# Mutating a nanobody against a clostridial acetyltransferase

The nanobody in this study covered a mixed surface on [ribosomal protein bS18]-alanine N-acetyltransferase from Clostridia: an aromatic loop and its neighboring helices, several strands, and a tyrosine-bearing loop near the C-terminus. All structures and effects on binding came from computer modelling, and none was measured.

Target sequence: MSLEIYPMELSDFQKIEPILYEKFDDFWTPNIFKGELENQNSYYFVAKNDDFIVGFAGISLCFDEATVTNIVIHKENRNLGIGSQLLEKLIQIAKQKNCTSITLEVNEKNIAAIQLYKKFHFETVGLRKQYYNHTDNAIIMTKILPKQ

Starting nanobody: EVQLVESGGGLVQAGDSLRLSCTASGRTSGIKFAAWFRQAPGKEREFVSVIYLSRGTTDYADSVRGRFSISADSAKNTVYLQMNSLKPEDTAVYYCAVTESYPVGGLGRPESYQHWGQGTQVTVSS

This is the structural model for those sequences.
């Protein structure tokens, strides 16, 4: 396995677009996603195993605050550390852009994701009630990024 | 505490146009995405269109692409759906919905939206 992380390009999106729902459980519509790839304040990365796209992730910047917009892993490639590598890349770019925090939202029942985020020193700072499927809460987690 | 009110529905003939409005009130400053869904009798609620409010970027279900246009007027806290070239199969209750999050689910899924209007009926006769 030769996993590499690259800045995501429109051609990468075009390769996965036909299988986004089935293989990635992705929620973006094509034009929304294209808009994010072209936005100067958004940064997206793709994880490739050889020529196969196995995941992608992105952040949106507003002033000194970064918000994770996606971390999405191909269904057949989960639990292989791809999410960790993508998350590390998002943290690196937030630091490079002088962000002071990075925030995400996660379903309260996604224990594995929450444990991963805690390992990377994200802490729970809030909750949105009945956010997912009108039953599950969204946990808001933030990592503080000290200036160097 | 966000409240949404749709208006503009009605009975029209095939080929006609209608413009729906959805006005938001309450704590609206955090709304990031606004969408239109529709539900025909005996069917599940289906995605129609979405707008990313801070970017202006839009998208559409394939069944309405090229005929419908979503837009927003932030000064009025209002989202519009311009529906042109209406067909009988467009007959449904149209709902607007909003979310304050960056999406952690499909923007075309009703589950991604926490605030919904009561709906407005659109009926297209042949």
């Amino acid at each position: 396995m030769s996993l590499e992380i690259y800045p995501m390009e429109l051609s990468d999106f075009q390769k996965i677009e036909p299988i986004l729902y089935e293989k990635f459980d992705d929620f973006w519509t094509p034009n929304i996603f294209k808009g994010e790839l072209e936005n100067q304040n958004s940064y997206y990365f793709v994880a490739k195993n050889d020529d196969f796209i196995v995941g992608f992730a992105g952040i949106s910047l507003c002033f000194d605050e970064a918000t994770v917009t996606n971390i999405v892993i191909h269904k057949e490639n989960r639990n292989l550390g791809i999410g960790s590598q993508l998350l590390e890349k998002l943290i690196q770019i937030a630091k490079q852009k002088n962000c002071t925090s990075i925030t995400l939202e996660v379903n309260e029942k996604n224990i594995a994701a929450i444990q991963l985020y805690k390992k990377f020193h994200f802490e729970t700072v809030g909750l949105r009630k009945q956010y997912y499927n009108h039953t599950d809460n969204a946990i808001i987690m933030t990592k503080i990024l000290p200036k160097q | 505490e966000v409240q949404l009110v749709e208006s503009g529905g009605g009975l029209v003939q095939a080929g006609d146009s209608l413009r729906l409005s959805c006005t938001a009130s309450g704590r609206t400053s955090g709304i990031k995405f606004a969408a239109w869904f529709r539900q025909a009798p005996g069917k599940e609620r289906e995605f129609v269109s979405v707008i990313y409010l801070s970017r202006g970027t839009t998208d559409y279900a394939d069944s309405v692409r090229g005929r419908f246009s979503i837009s927003a007027d932030s000064a009025k806290n209002t989202v519009y759906l311009q529906m042109n070239s209406l067909k009988p199969e467009d007959t449904a209750v149209y709902y607007c919905a909003v979310t304050e999050s960056y999406p952690v689910g499909g923007l075309g899924r009703p589950e991604s939206y926490q605030h919904w209007g009561q709906g407005t009926q659109v009926t297209v006769s042949s």

Residues are numbered sequentially along each chain, not by an antibody scheme. Initially, the nanobody's first binding loop, CDR1, rested on target Trp28, while CDR2 lay against the helix carrying target Ile32 and Glu36. CDR3 stretched from target Tyr21 to Tyr131. Each variant was made from, and compared with, the best nanobody so far, called the working design.

## E100W and R109L

Together, E100W and R109L were predicted to be very harmful. Binder Glu100 had only grazed target Arg128 and Tyr131, while binder Arg109 leaned on target Tyr21. Both mutations traded a charge for a hydrophobic group, but the model could not place the variant reliably, and neither could be blamed alone.

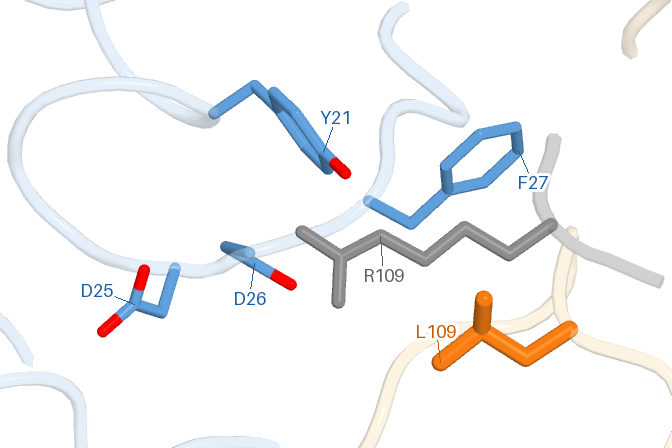
R109L is shown near target Tyr21, Asp26 and Phe27, with the old side chain gray, the new one orange and target residues blue. These views use one predicted model apiece and draw its polar contacts as dashes; the text counts only contacts that most of the models share.

## F33D and Y52F

With F33D and Y52F, the nanobody was far less likely to bind, by the model. Binder Phe33 had rested against target Trp28, and binder Tyr52 against target Ile32 and Glu36. No dependable arrangement emerged afterward. A carboxylate is a poor substitute for a ring beside tryptophan, although losing the tyrosine hydroxyl may also have mattered.

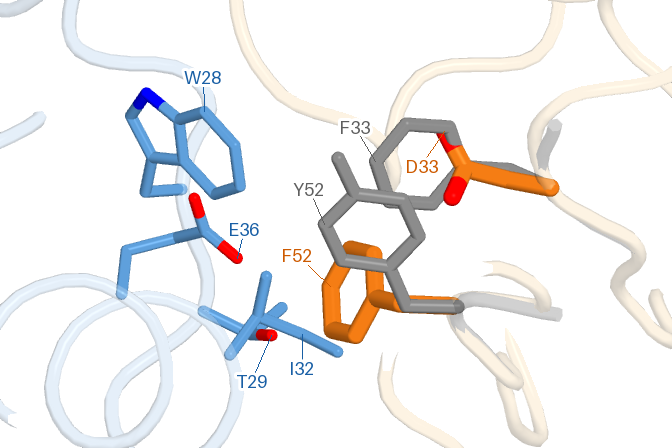
F33D and Y52F are laid onto the earlier design's pose beside target Trp28, Ile32 and Glu36.

## G105Y and R109Y

The CDR3 pair G105Y and R109Y came out behind in the prediction. Binder Gly105 had brushed target Phe27, whereas Tyr105 met target Asn133. Binder Tyr109 kept the arginine's contact with target Tyr21 and added Phe27. These contacts did not explain the loss.

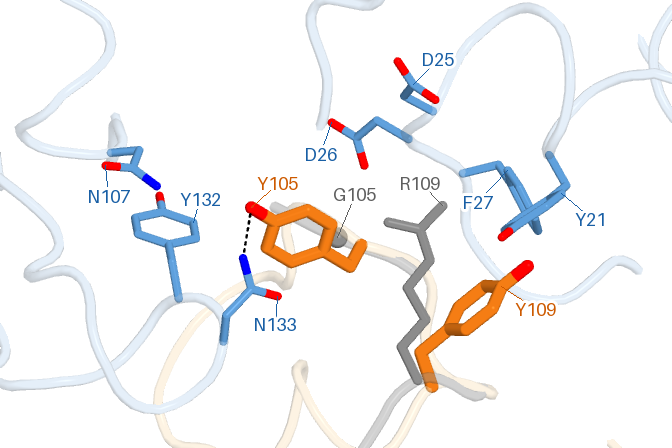
G105Y and R109Y appear with target Tyr21, Phe27 and Asn133.

## D59L

The single mutation D59L was predicted to destabilize the complex greatly. In CDR2, Asp59 had hydrogen-bonded to target Thr29 and the backbone of Asn31, near the start of a helix. A leucine side chain can make neither bond, which probably explains why the variant found no convincing position.

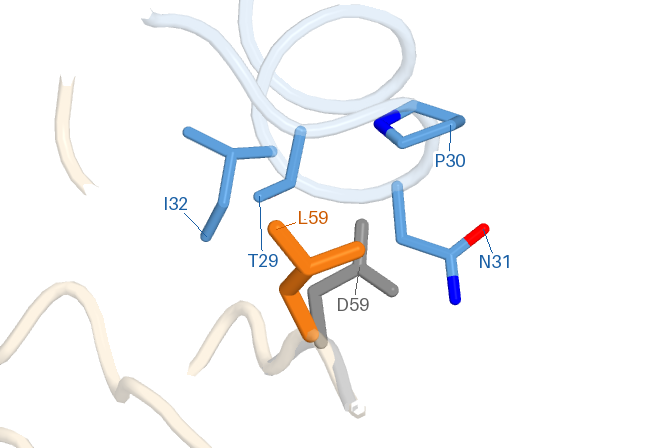
D59L is overlaid on the earlier design's pose near target Thr29, Asn31 and Ile32.

## Y52G and V104T

Combining Y52G with V104T brought a large predicted loss. Glycine removed the binder ring that had covered target Ile32 and Glu36, while threonine added polarity where binder Val104 had skimmed target Glu105. The modelled placement became uncertain. The missing ring was a plausible cause, but its removal was not tested separately.

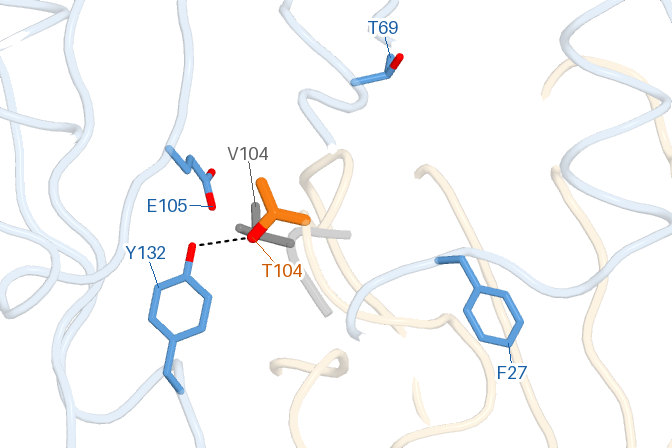
V104T is shown among target Phe27, Thr69, Glu105 and Tyr132.

## G108D

G108D was predicted to be helpful. Gly108 in CDR3 had made no lasting contact, whereas the aspartate settled against target Thr29. A short polar side chain may suit this polar neighbor, and replacing glycine may also have steadied the loop. This variant replaced the starting nanobody as the working design.

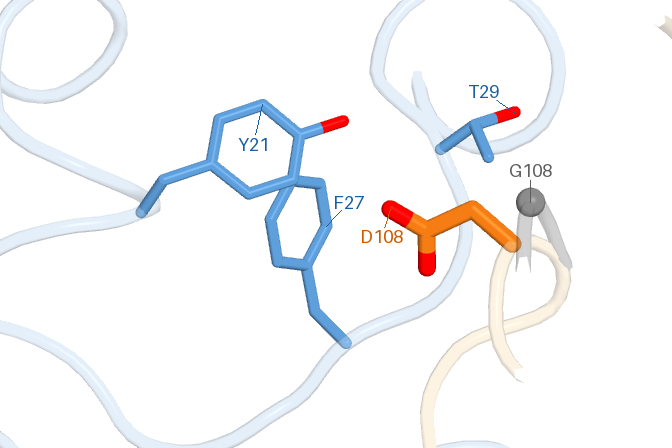
G108D appears beside target Tyr21, Phe27 and Thr29.

## P103K and G106R

Adding P103K and G106R gave a predicted gain. Binder Pro103 had made a backbone hydrogen bond to target Trp28, while Lys103 lay against target Glu105. Binder Gly106 had lightly touched the target's aromatic loop, while Arg106 reached target Tyr21 and Asp26. Elsewhere, the backbone of binder Glu100 gained a hydrogen bond to target Tyr131, and binder Arg55 lost one to target Ser42.

Each new positive charge sat beside an acidic target residue, suggesting favorable electrostatics, though the separate contributions were unknown. Both mutations joined the working design.

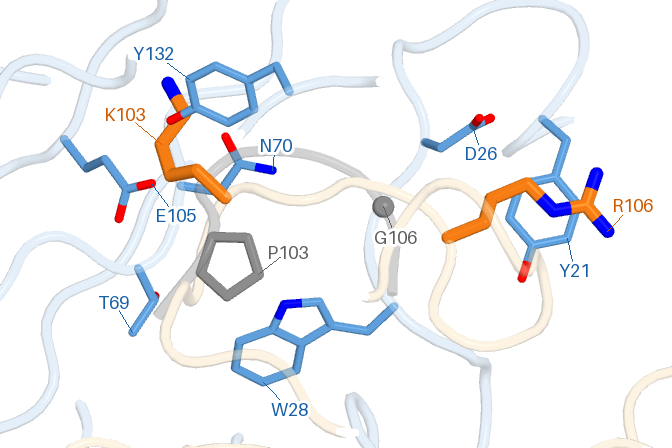
P103K and G106R are shown with target Tyr21, Asp26, Trp28 and Glu105.

## Y52I and R106Y

The variant carrying Y52I and R106Y fell far behind in the prediction. Binder Ile52 kept target Glu36 but lost the tyrosine's contacts with Trp28 and Ile32. Binder Tyr106 stayed on target Tyr21 and left Asp26, forming hydrogen bonds to the backbones of Phe24 and Phe27. These bonds apparently could not offset the lost ring, the lost charge, or both.

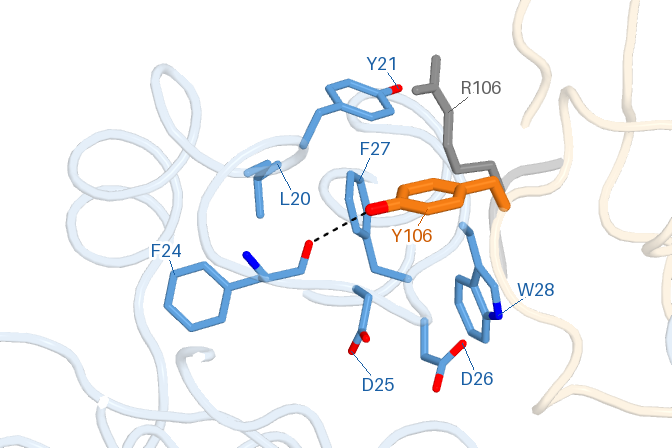
R106Y is drawn with target Tyr21, Phe24, Asp26 and Phe27.

## S101V

S101V was predicted to be harmless, with no clear gain. Binder Ser101 had hydrogen-bonded to target Glu105 and Tyr131, whereas valine simply nestled against them and Tyr132. Nearby, binder Glu100 gained a salt bridge to target Arg128, and binder Gln114 lost a hydrogen bond to target Tyr131. The exchanges seemed to balance, and the working design kept serine.

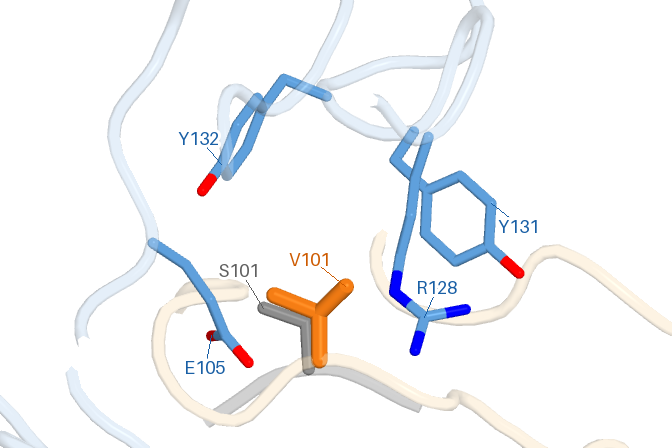
S101V appears among target Glu105, Arg128, Tyr131 and Tyr132.

## T57M and G105L

By the model, T57M with G105L made binding much less likely. Binder Thr57 had touched target Ile32, and binder Gly105 had shared a backbone hydrogen bond with target Trp28. The variant had no well-defined placement. Either larger side chain could have crowded the interface, or leucine could have disfavored a backbone shape open to glycine.

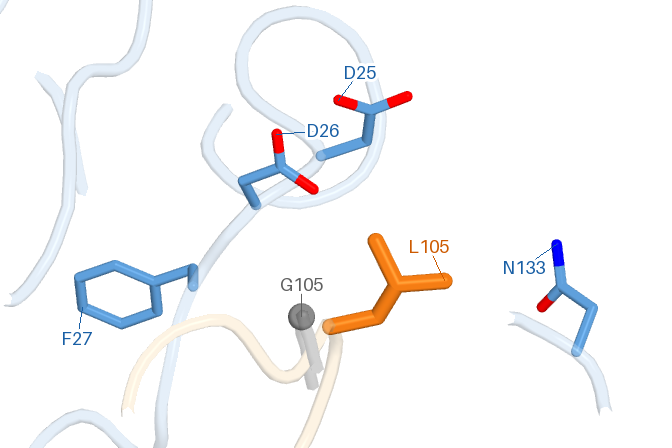
G105L is shown near target Asp26, Phe27 and Asn133.

## R55S and E100D

R55S and E100D were together predicted to stabilize the complex. Binder Ser55 kept contact with target Asn39 but gave up the arginine's salt bridge to Glu36 and hydrogen bond to Ser60. Where binder Glu100 had offered a backbone hydrogen bond to target Tyr131, Asp100 lay against that tyrosine, hydrogen-bonded to it and formed a salt bridge with target Arg128.

The shorter acid may have positioned its charge better, although neither mutation was tried alone. Both were carried into the working design.

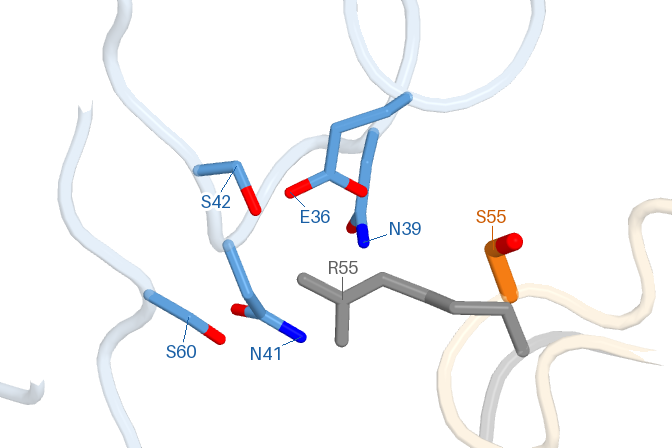
R55S is drawn beside target Glu36, Asn39, Ser42 and Ser60.

## L107R

L107R produced a large predicted loss. Binder Leu107 had fitted against target Trp28 and Ile32, with a backbone hydrogen bond to Trp28. Arginine still touched the tryptophan but lost both that bond and the isoleucine contact. This hydrophobic patch probably accommodated a charge poorly.

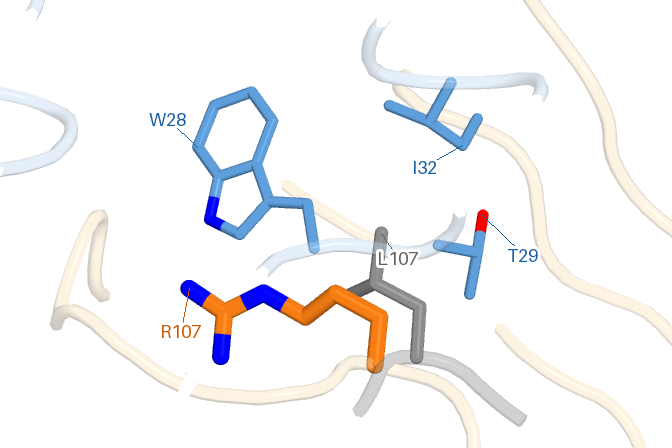
L107R appears with target Trp28, Thr29 and Ile32.

## Y102V

The mutation Y102V was predicted to be harmful. Binder Tyr102 had spanned target Trp28 and the strand residues Ser60, Thr67 and Thr69, hydrogen-bonding to Ser60. Valine made only backbone hydrogen bonds, to target Trp28 and Glu105, and was presumably too short to fill the space.

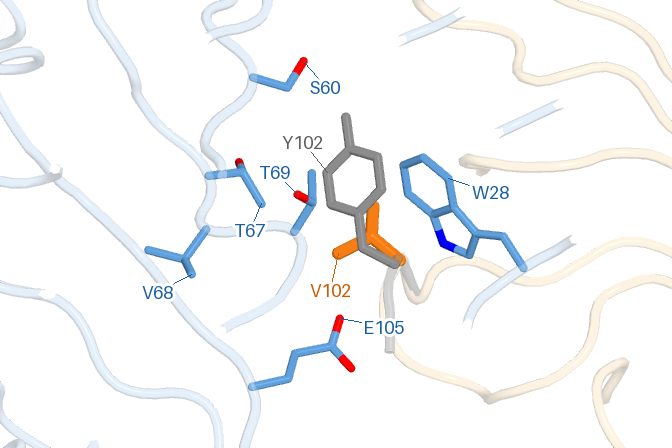
Y102V is shown against target Trp28, Ser60, Thr67 and Thr69.

## G105Q and R106N

Pairing G105Q with R106N was predicted to destabilize the complex severely. Binder Gly105 had bonded to the backbone of target Trp28, and binder Arg106 had reached target Tyr21 and Asp26. No trustworthy arrangement remained to inspect. Lost flexibility, reach or charge could each have contributed.

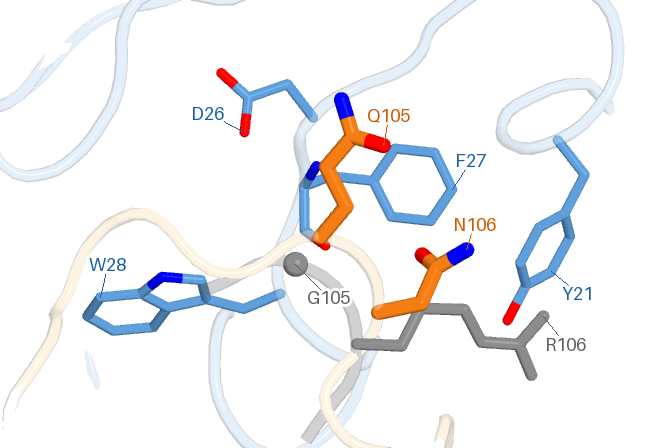
G105Q and R106N are drawn near target Tyr21, Asp26, Phe27 and Trp28.

## Y52L and R106Y

With Y52L and R106Y, the variant came out far behind in the prediction. Binder Tyr52 had covered target Ile32 and Glu36, but leucine merely grazed Trp28 and Glu36. Binder Tyr106 kept target Tyr21 and again exchanged Asp26 for Phe27. Binder Gly105 and Leu107 also lost their backbone bonds to target Trp28, suggesting that CDR3 had shifted.

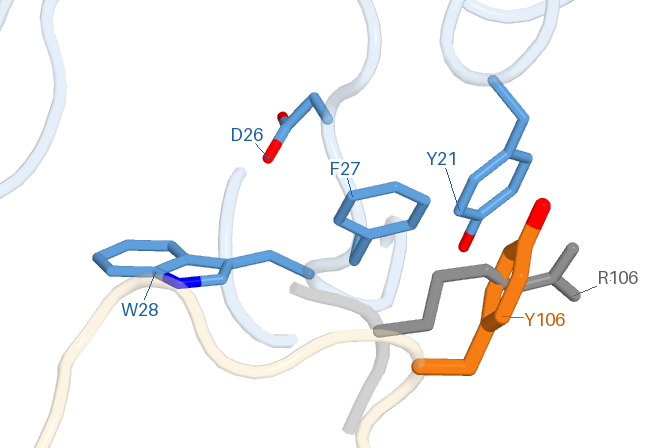
R106Y appears beside target Tyr21, Asp26, Phe27 and Trp28.

## The resulting design

The best design carried R55S, E100D, P103K, G106R and G108D. By the model, it was far more likely to bind than the starting nanobody, and its interface was predicted with confidence.

Final sequence: EVQLVESGGGLVQAGDSLRLSCTASGRTSGIKFAAWFRQAPGKEREFVSVIYLSSGTTDYADSVRGRFSISADSAKNTVYLQMNSLKPEDTAVYYCAVTDSYKVGRLDRPESYQHWGQGTQVTVSS

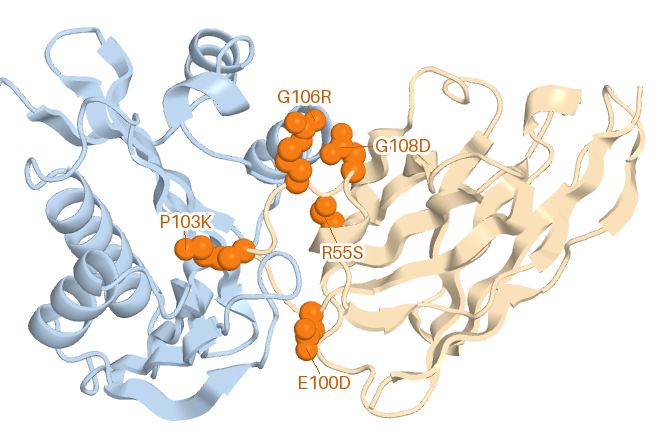
The whole complex shows the target in pale blue and the binder in pale orange, with side chains that differ from the start as orange spheres.

## What the predictions favor

The predictions favor hydrophobic cover for target Trp28 and Ile32, supplied by binder Phe33, Val50, Tyr52 and Leu107, with the ring of binder Tyr102 extending onto the strands. Single mutations supported Leu107 and Tyr102, as well as the hydrogen-bonding Asp59 beside target Thr29 and Asn31. Every variant that replaced binder Tyr52 or Gly105 also fell behind, though always with a second mutation present.

Around this core, the model favors complementary charges, each introduced as part of a pair of mutations: binder Asp100 by target Arg128, binder Lys103 by target Glu105, and binder Arg106 by target Asp26. It also prefers aspartate to glycine at binder position 108, and accepts serine at 55 and either serine or valine at 101. The binder changes to avoid are a positive charge at 107, a hydrophobic replacement at 59, a small side chain at 102 and, more tentatively, bulk at 105 or loss of the tyrosine at 52.